# Design review: a minibinder for a putative galactitol-specific IIB component

The target is the putative galactitol-specific IIB component of a PTS system from the Terrabacteria group.

Target sequence: MKKCKILCVCGSGTVSSAMVAGKITEQLNERGWEVHAVETSPNGVETALSGDTYDLIACVSPVYQDFGIPKVNAVGMLTGMSENQVIEECLKILDNK

Starting binder sequence: MSEEEYYEYVLEVLKEWIEPSMNFIIENFETASEKNIENAISHAEGDLAEYIKVKRKLEELRQ

Backbone model:
């Protein structure tokens, strides 16, 4: 399997970020990607990025600052109504890394 | 949590994120980097699109 590292950002309770990270991991696994997902709050993004390299940032809550890493609005994983769209956006980024 | 209760929760979460994104754009579009404004616009568009879908689904459940 191809490997990637994803930073998942959520500003509300840890349950929603864990659910979204798990759904992304599972669906990217089905597409041939081994995913290492790290969860953080918006306040923790800079610290997380200083400590490791990430292939994309999955934003459940907004991250406005540009860190030179591609972002995906992952709120469709939370709603359950646009999961395929979120995964396709992730794949576009990952297939071009 | 029922499906209806879950969508009600999600609508409140989306509102909590949409408003700050709009305020960020309004307060910073003259001084923030182009990339930061583009990120805020992109996220707000995604959140609004989801808000509309969830609101529609919730109305269907309440018939």
């Amino acid at each position: 399997m191809k490997k990637c590292k994803i930073l998942c950002v959520c500003g509300s309770g840890t349950v929603s970020s864990a659910m979204v990270a798990g759904k992304i991991t599972e669906q990217l696994n089905e597409r041939g990607w081994e995913v290492h997902a790290v969860e953080t709050s918006p306040n923790g993004v800079e610290t997380a990025l200083s400590g490791d390299t990430y292939d994309l940032i999955a934003c459940v809550s907004p991250v406005y600052q540009d860190f030179g890493i591609p972002k995906v609005n992952a709120v469709g994983m939370l709603t359950g109504m646009s999961e395929n769209q979120v995964i396709e956006e992730c794949l576009k980024i990952l297939d071009n890394k | 949590m029922s499906e209806e209760e879950y969508y009600e929760y999600v609508l409140e979460v989306l509102k909590e994120w949409i408003e700050p994104s709009m305020n960020f754009i309004i307060e910073n579009f003259e001084t923030a980097s182009e990339k930061n404004i583009e990120n805020a616009i992109s996220h707000a568009e995604g959140d609004l699109a989801e808000y509309i879908k969830v609101k529609r689904k919730l109305e269907e459940l309440r018939q």

All structures and binding outcomes here are computed predictions, not measurements.

## 1. Binder positions 24, 40, 47 and 50

For the variant with F24->H, A40->M, D47->H and E50->K, we'd expect binding to be far weaker than the starting design's. Originally, binder F24 and A40 rest against target Y64, binder D47 hydrogen-bonds to target N73, and binder E50 to target T79 and S82. The variant has no reliable placement on the target, so the damage cannot be traced to any one replacement.

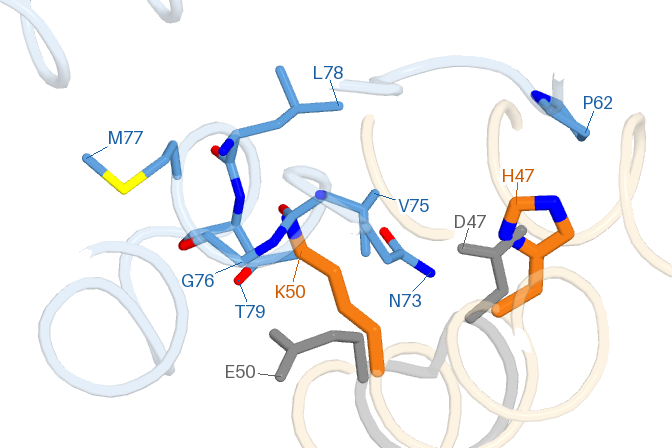
E50->K and D47->H overlaid on the earlier design's pose near target N73, V75 and T79, with old side chains gray, new ones orange and target residues blue. These views use one predicted model apiece and draw its polar contacts as dashes; the text counts only contacts that most of the models share.

## 2. Binder position 53

In silico, K53->H should lower affinity for the target. From the binder's second helix, lysine lies against target M81 and hydrogen-bonds to S82. Histidine only grazes M81, probably because its shorter, stiffer side chain lacks the reach. The starting design stays.

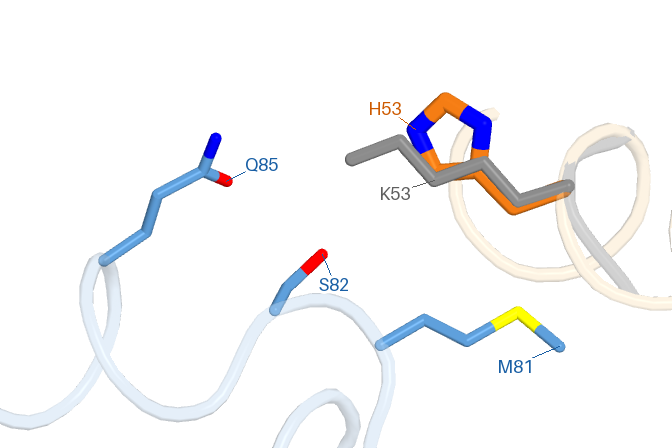
K53->H beside target M81, S82 and Q85.

## 3. Binder positions 7, 14, 36 and 50

The binder is changed by Y7->H, L14->Y, N36->L and E50->G. What follows for predicted binding is severe impairment. Beforehand, binder Y7 brushes target T79, L14 meets target V75, N36 hydrogen-bonds to the backbone of target D66, and E50 bonds to target T79 and S82. No trustworthy complex emerges afterward. Glycine removes the side chain at 50 and may loosen the helix, but this step does not isolate it.

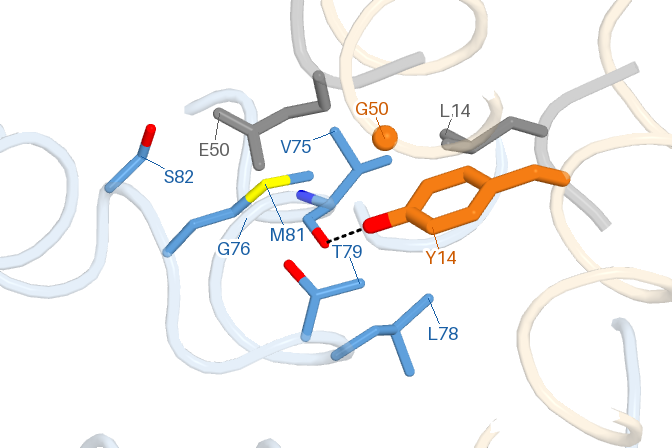
E50->G and L14->Y near target V75, T79 and S82.

## 4. Binder position 50

For the E50->A variant, we'd expect much weaker binding than the starting design's. This second-helix glutamate lies along target V75, G76 and T79 while hydrogen-bonding to T79 and S82. With alanine, the binder finds no convincing position. Since alanine suits a helix well, the likely cause is the loss of glutamate's reach and its bonds to the target.

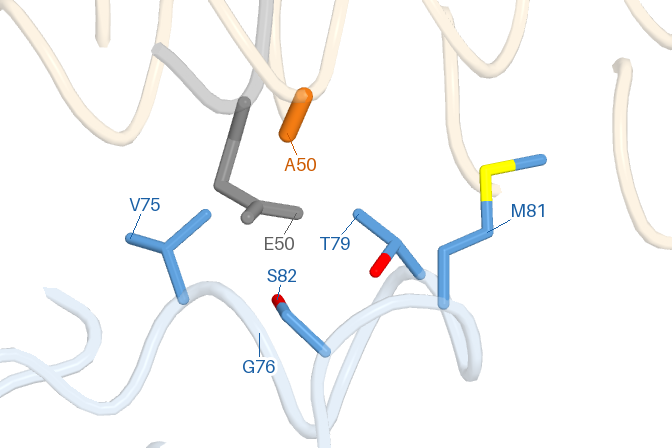
E50->A facing target V75, G76, T79 and S82.

## 5. Binder position 54

In silico, V54->H should reduce affinity. Valine sits against target T79 and M81, and histidine keeps both neighbours while adding a hydrogen bond to T79. However, binder E50 loses its bond and packing with T79, and binder K53 comes away from M81. The larger ring seems to gain its bond at the expense of more useful contacts, and valine stays.

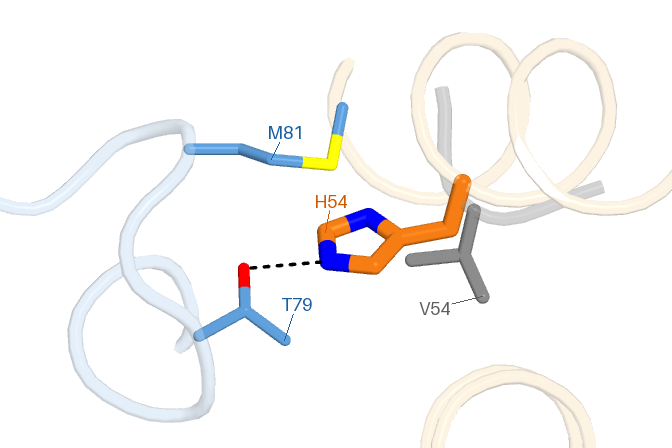
V54->H next to target T79 and M81.

## 6. Binder position 43

This step makes H43->I, and the predicted result is impaired binding. Histidine, in the second helix, fits against target C59, P62 and N73, and its backbone hydrogen-bonds to N73. Isoleucine reaches only P62 and Y64. Binder A40 also loses contact with Y64, and a new salt bridge from binder K35 to target D66 does not compensate. A branched side chain may fit this site less well than a flat ring.

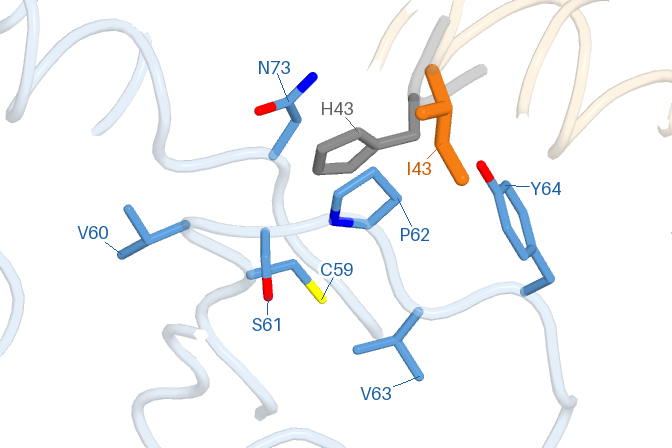
H43->I among target C59, P62, Y64 and N73.

## 7. Binder position 13

For the V13->G variant, we'd expect binding on par with the starting design's. Valine, in the first helix, only skims target L78, and glycine makes no lasting contact, so there is apparently little to lose. Binder H43 gains a hydrogen bond to the backbone of target V60, without net benefit. The replacement is not kept.

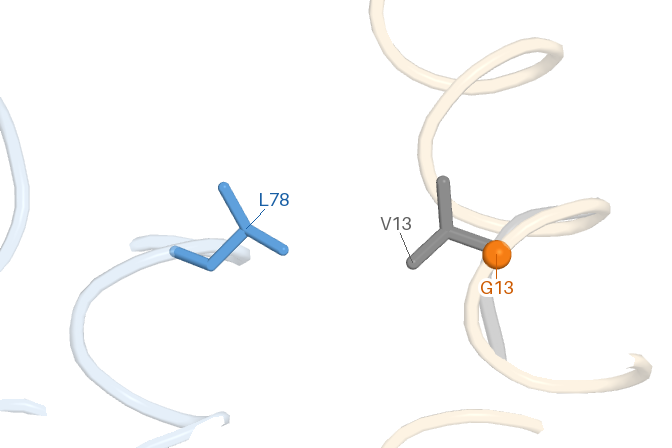
V13->G near target L78.

## 8. Binder position 36

In silico, N36->S should raise affinity for the target. Asparagine, early in the second helix, leans on target Q65 and bonds to the D66 backbone, whereas serine only brushes Y64 and Q65. Binder H43 meanwhile trades its contacts with target N73 for packing against Y64 and a bond to the V63 backbone, and binder L14 leaves target V75. The smaller residue may let the helix settle differently, though its own contacts do not explain the gain. This becomes the best design so far.

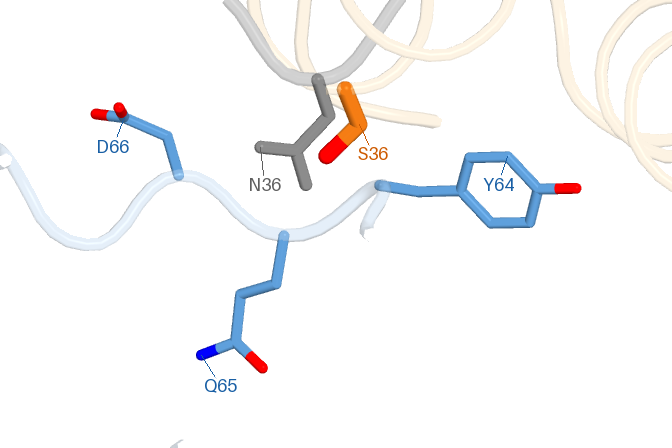
N36->S beside target Y64, Q65 and D66.

## 9. Binder positions 10, 17, 24 and 43

The binder is changed by V10->L, W17->Y, F24->Y and H43->F. What follows for modelled binding is enhancement. Binder L10 rests on target L78 and T79, which valine only grazes in the preceding design. Binder Y17 keeps tryptophan's contacts with target V60, S61, P62 and V75 but gives up L78, and binder Y24 stays against target Y64.

Binder F43 forgoes histidine's bond to the target backbone but spreads from target C59, P62 and Y64 onto V63, K71 and N73. Elsewhere, binder L14 regains target V75 and binder K53 leaves target M81. Fuller nonpolar packing is a plausible explanation, though no replacement can be credited alone. All four are carried forward with S36.

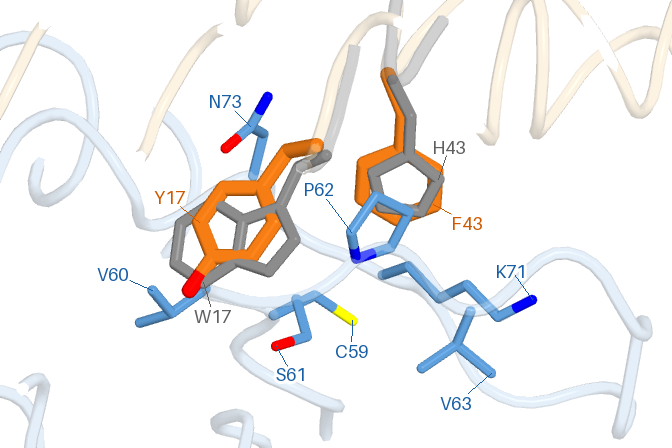
W17->Y and H43->F near target C59, V60, P62, K71 and N73.

## 10. Binder position 9

With Y9->W, we'd expect binding to match that of the best design so far. The first-helix tyrosine touches target T14, while tryptophan finds no stable partner, and binder K53 returns to target M81. Either the T14 contact matters little or the two changes offset each other. Y9 stays.

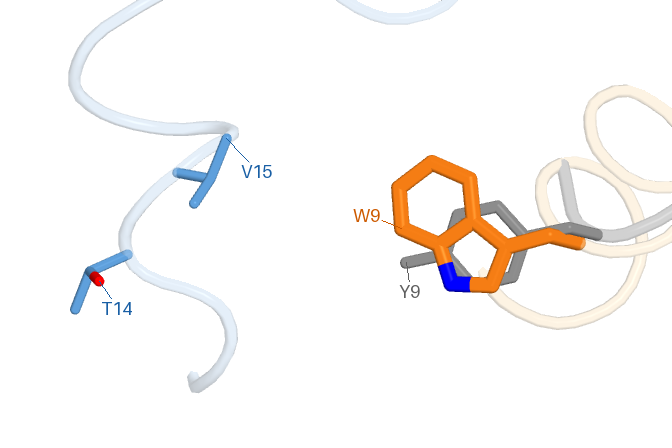
Y9->W near target T14 and V15.

## 11. Binder positions 17, 36, 43 and 53

In silico, Y17->L, S36->V, F43->A and K53->L together should lower affinity. Without their rings, binder positions 17 and 43 only skim the target surface around P62. Binder V36 gains contact with target Y64, and L53 exchanges a bond to target S82 for packing against M81, while binder Y7, L14 and V54 each lose some packing. The missing aromatic surface is a likely cause, though it is not isolated.

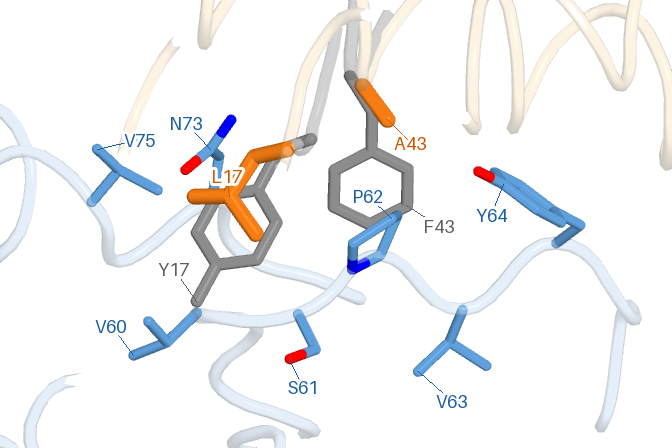
Y17->L and F43->A around target V60, P62, Y64 and N73.

## 12. Binder positions 9, 10, 40 and 57

The binder takes Y9->H, L10->H, A40->D and K57->Y. The computed consequence is a large loss of binding. Binder H9 lets go of target T14, while H10 still meets target L78 and T79, and Y57 still meets target M81. Binder D40 no longer holds target Y64, which also loses packing from binder S21 and a backbone bond from binder N39. A charge may be unwelcome beside that ring, though the other replacements could contribute.

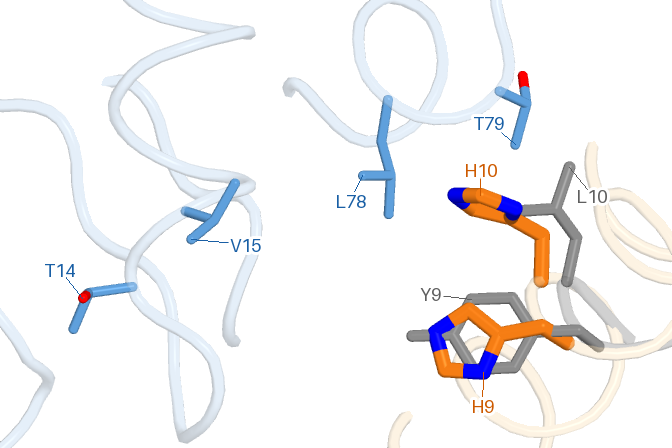
L10->H and Y9->H near target T14, V15, L78 and T79.

## 13. Binder position 40

For the A40->P variant, we'd expect far weaker binding than for the best design so far. Proline touches target Y64 just as alanine does, but binder Y24 loses that ring. This seems too small a change to explain the drop. Proline lacks the backbone NH that helical hydrogen bonding needs, so strain in the second helix is a reasonable inference.

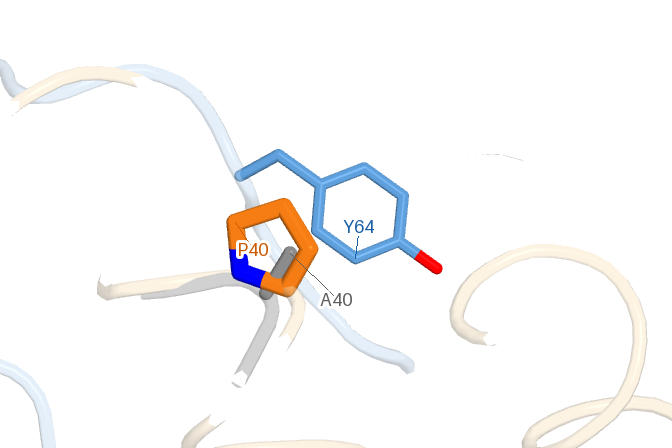
A40->P against target Y64.

## 14. Binder positions 10, 24, 36 and 43

In silico, L10->V, Y24->F, S36->D and F43->Q should sharply lower affinity. Binder Q43 retains only target P62 from phenylalanine's broad packing, although its backbone bonds to N73. Binder V10 keeps target T79 but loses L78, while F24 and D36 make much the same contacts as their predecessors. Thinner packing probably contributes, and a new bond from binder Y17 to target S61 does not rescue it.

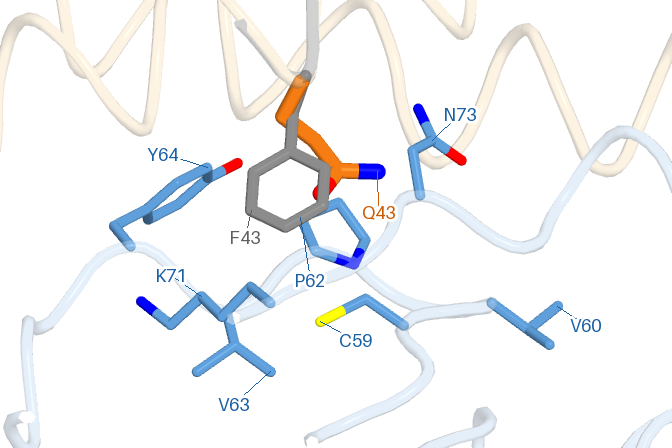
F43->Q among target C59, P62, Y64, K71 and N73.

## 15. Binder positions 7, 24, 47 and 50

The binder is changed by Y7->R, Y24->F, D47->E and E50->L, and predicted binding suffers severely. In the best design so far, Y7 meets target M81, Y24 meets target Y64, and D47 bonds to target N73. The variant cannot be placed with confidence. Leucine cannot form glutamate's bonds to target T79 and S82, which echoes step 4 without clearing the other replacements.

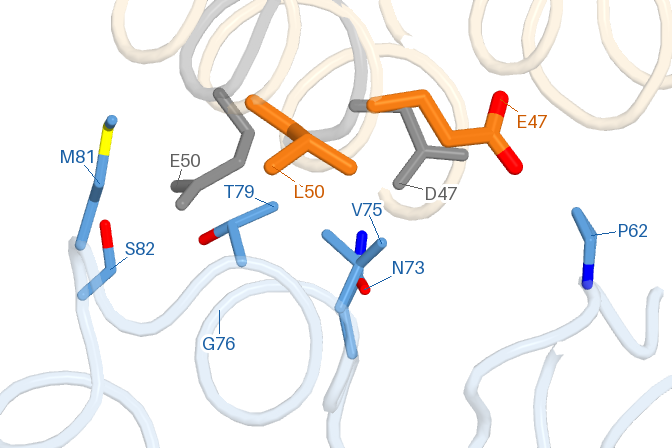
E50->L and D47->E overlaid on the earlier design's pose near target N73, T79 and S82.

## 16. Binder positions 13, 40, 43 and 50

For the variant with V13->I, A40->V, F43->Y and E50->L, we'd expect binding far below that of the best design so far. Binder V13 is peripheral, but A40 adjoins target Y64 and F43 covers the patch around target P62. No dependable bound structure results. Losing the E50 hydrogen bonds is a likely factor, so this step says little about valine at 40 or tyrosine at 43.

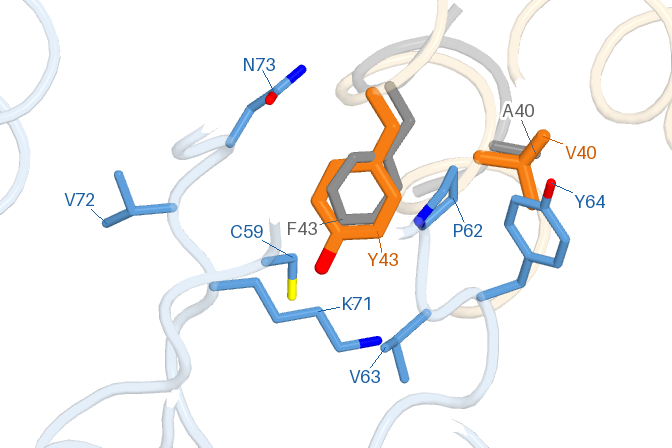
F43->Y and A40->V overlaid on the earlier design's pose near target P62, Y64, K71 and N73.

## 17. Binder positions 17, 24, 40 and 50

In silico, Y17->W, Y24->F, A40->D and E50->Q should greatly reduce affinity. Binder Q50 preserves glutamate's contacts, F24 remains on target Y64, and W17 adds target T14 and L78. Binder D40, however, scarcely reaches Y64. As in step 12, binder S21 loses its packing with Y64 and binder K35 leaves target D66. The repetition casts suspicion on aspartate, although the lost charge at 50 may also matter.

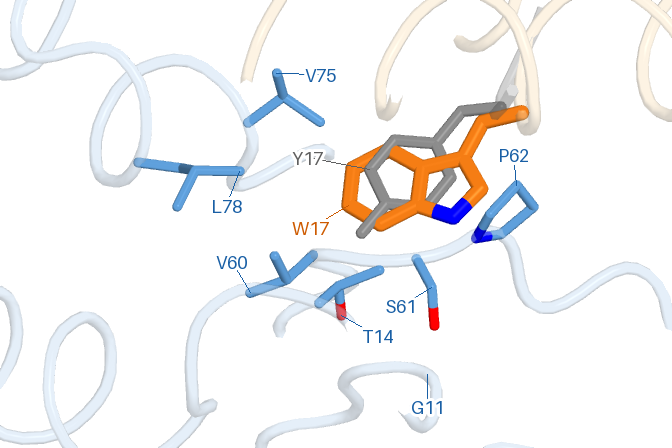
Y17->W near target T14, V60, P62, V75 and L78.

## 18. Binder position 20

The binder is changed by P20->M. What follows, by prediction, is stronger binding. Proline only brushes target Y64, and methionine makes similarly light contact with P62 and Y64, so the interface offers little explanation. Removing a proline may steady the first helix next to binder S21, which hydrogen-bonds to Y64. The replacement is carried forward.

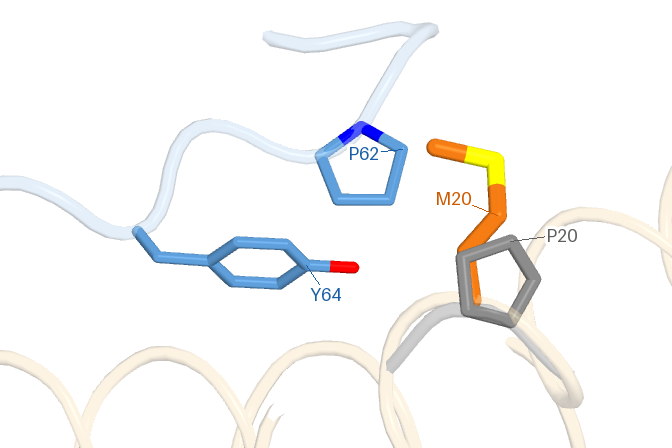
P20->M beside target P62 and Y64.

## 19. Binder position 14

For the L14->M variant, we'd expect binding on par with the best design so far. Leucine rests against target V75, and methionine keeps that contact while extending to T79. Either nonpolar side chain appears adequate at this first-helix position, and L14 stays.

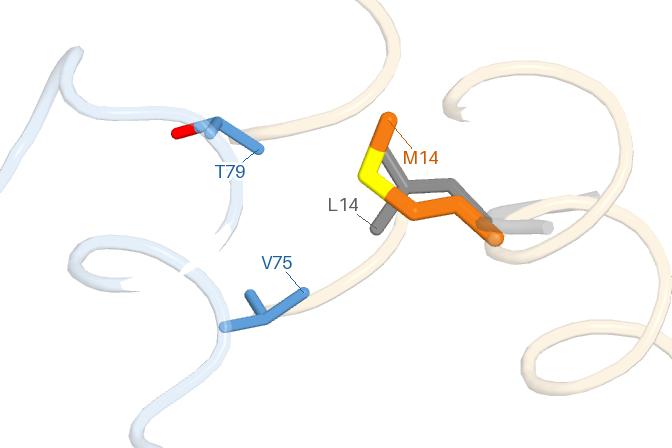
L14->M near target V75 and T79.

## The resulting design

The best design overall comes from step 18 and carries V10->L, W17->Y, P20->M, F24->Y, N36->S and H43->F. It is predicted to bind far better than the starting design, and its interface is modelled with confidence.

Final binder sequence: MSEEEYYEYLLEVLKEYIEMSMNYIIENFETASEKSIENAISFAEGDLAEYIKVKRKLEELRQ

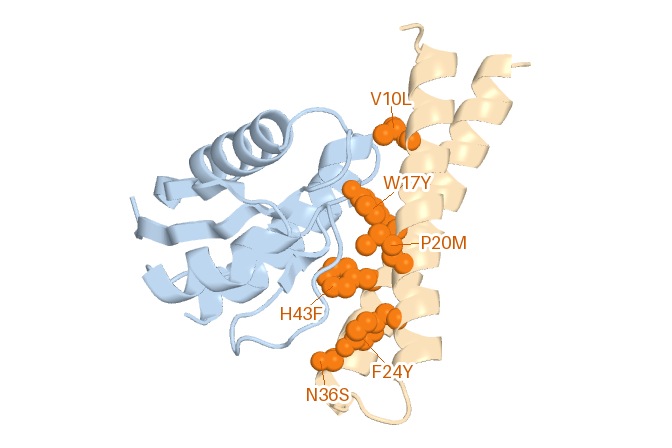
The whole final complex, with the target pale blue, the binder pale orange and side chains that differ from the start as orange spheres.

## What this target wants from a binder

The predictions favor glutamate at binder position 50, hydrogen-bonded to target T79 and S82. Every variant lacking it fares far worse, though only alanine is tested alone. Nearby, binder K53 bonds to target S82 and Q85 and binder V54 rests on target T79 and M81, and histidine is a poorer choice at either position.

Around target P62, the favored design has aromatic rings at binder positions 17 and 43, with leucine at 10 covering target L78 and T79. These choices arrive together, so their separate contributions are unknown. Isoleucine at 43 is disfavored on its own, while alanine, glutamine and tyrosine there appear only in losing combinations.

Target Y64 is enclosed by binder S21, Y24, N39 and A40, with the serine and asparagine supplying hydrogen bonds. The predictions favor keeping position 40 small and uncharged, avoiding proline and probably aspartate. They also favor serine at 36 and methionine over proline at 20, though neither makes much contact. Binder positions 9, 13 and 14 tolerate the single replacements tried. Above all, the predictions argue against adding a contact at the cost of the E50 hydrogen bonds or the fit around target Y64.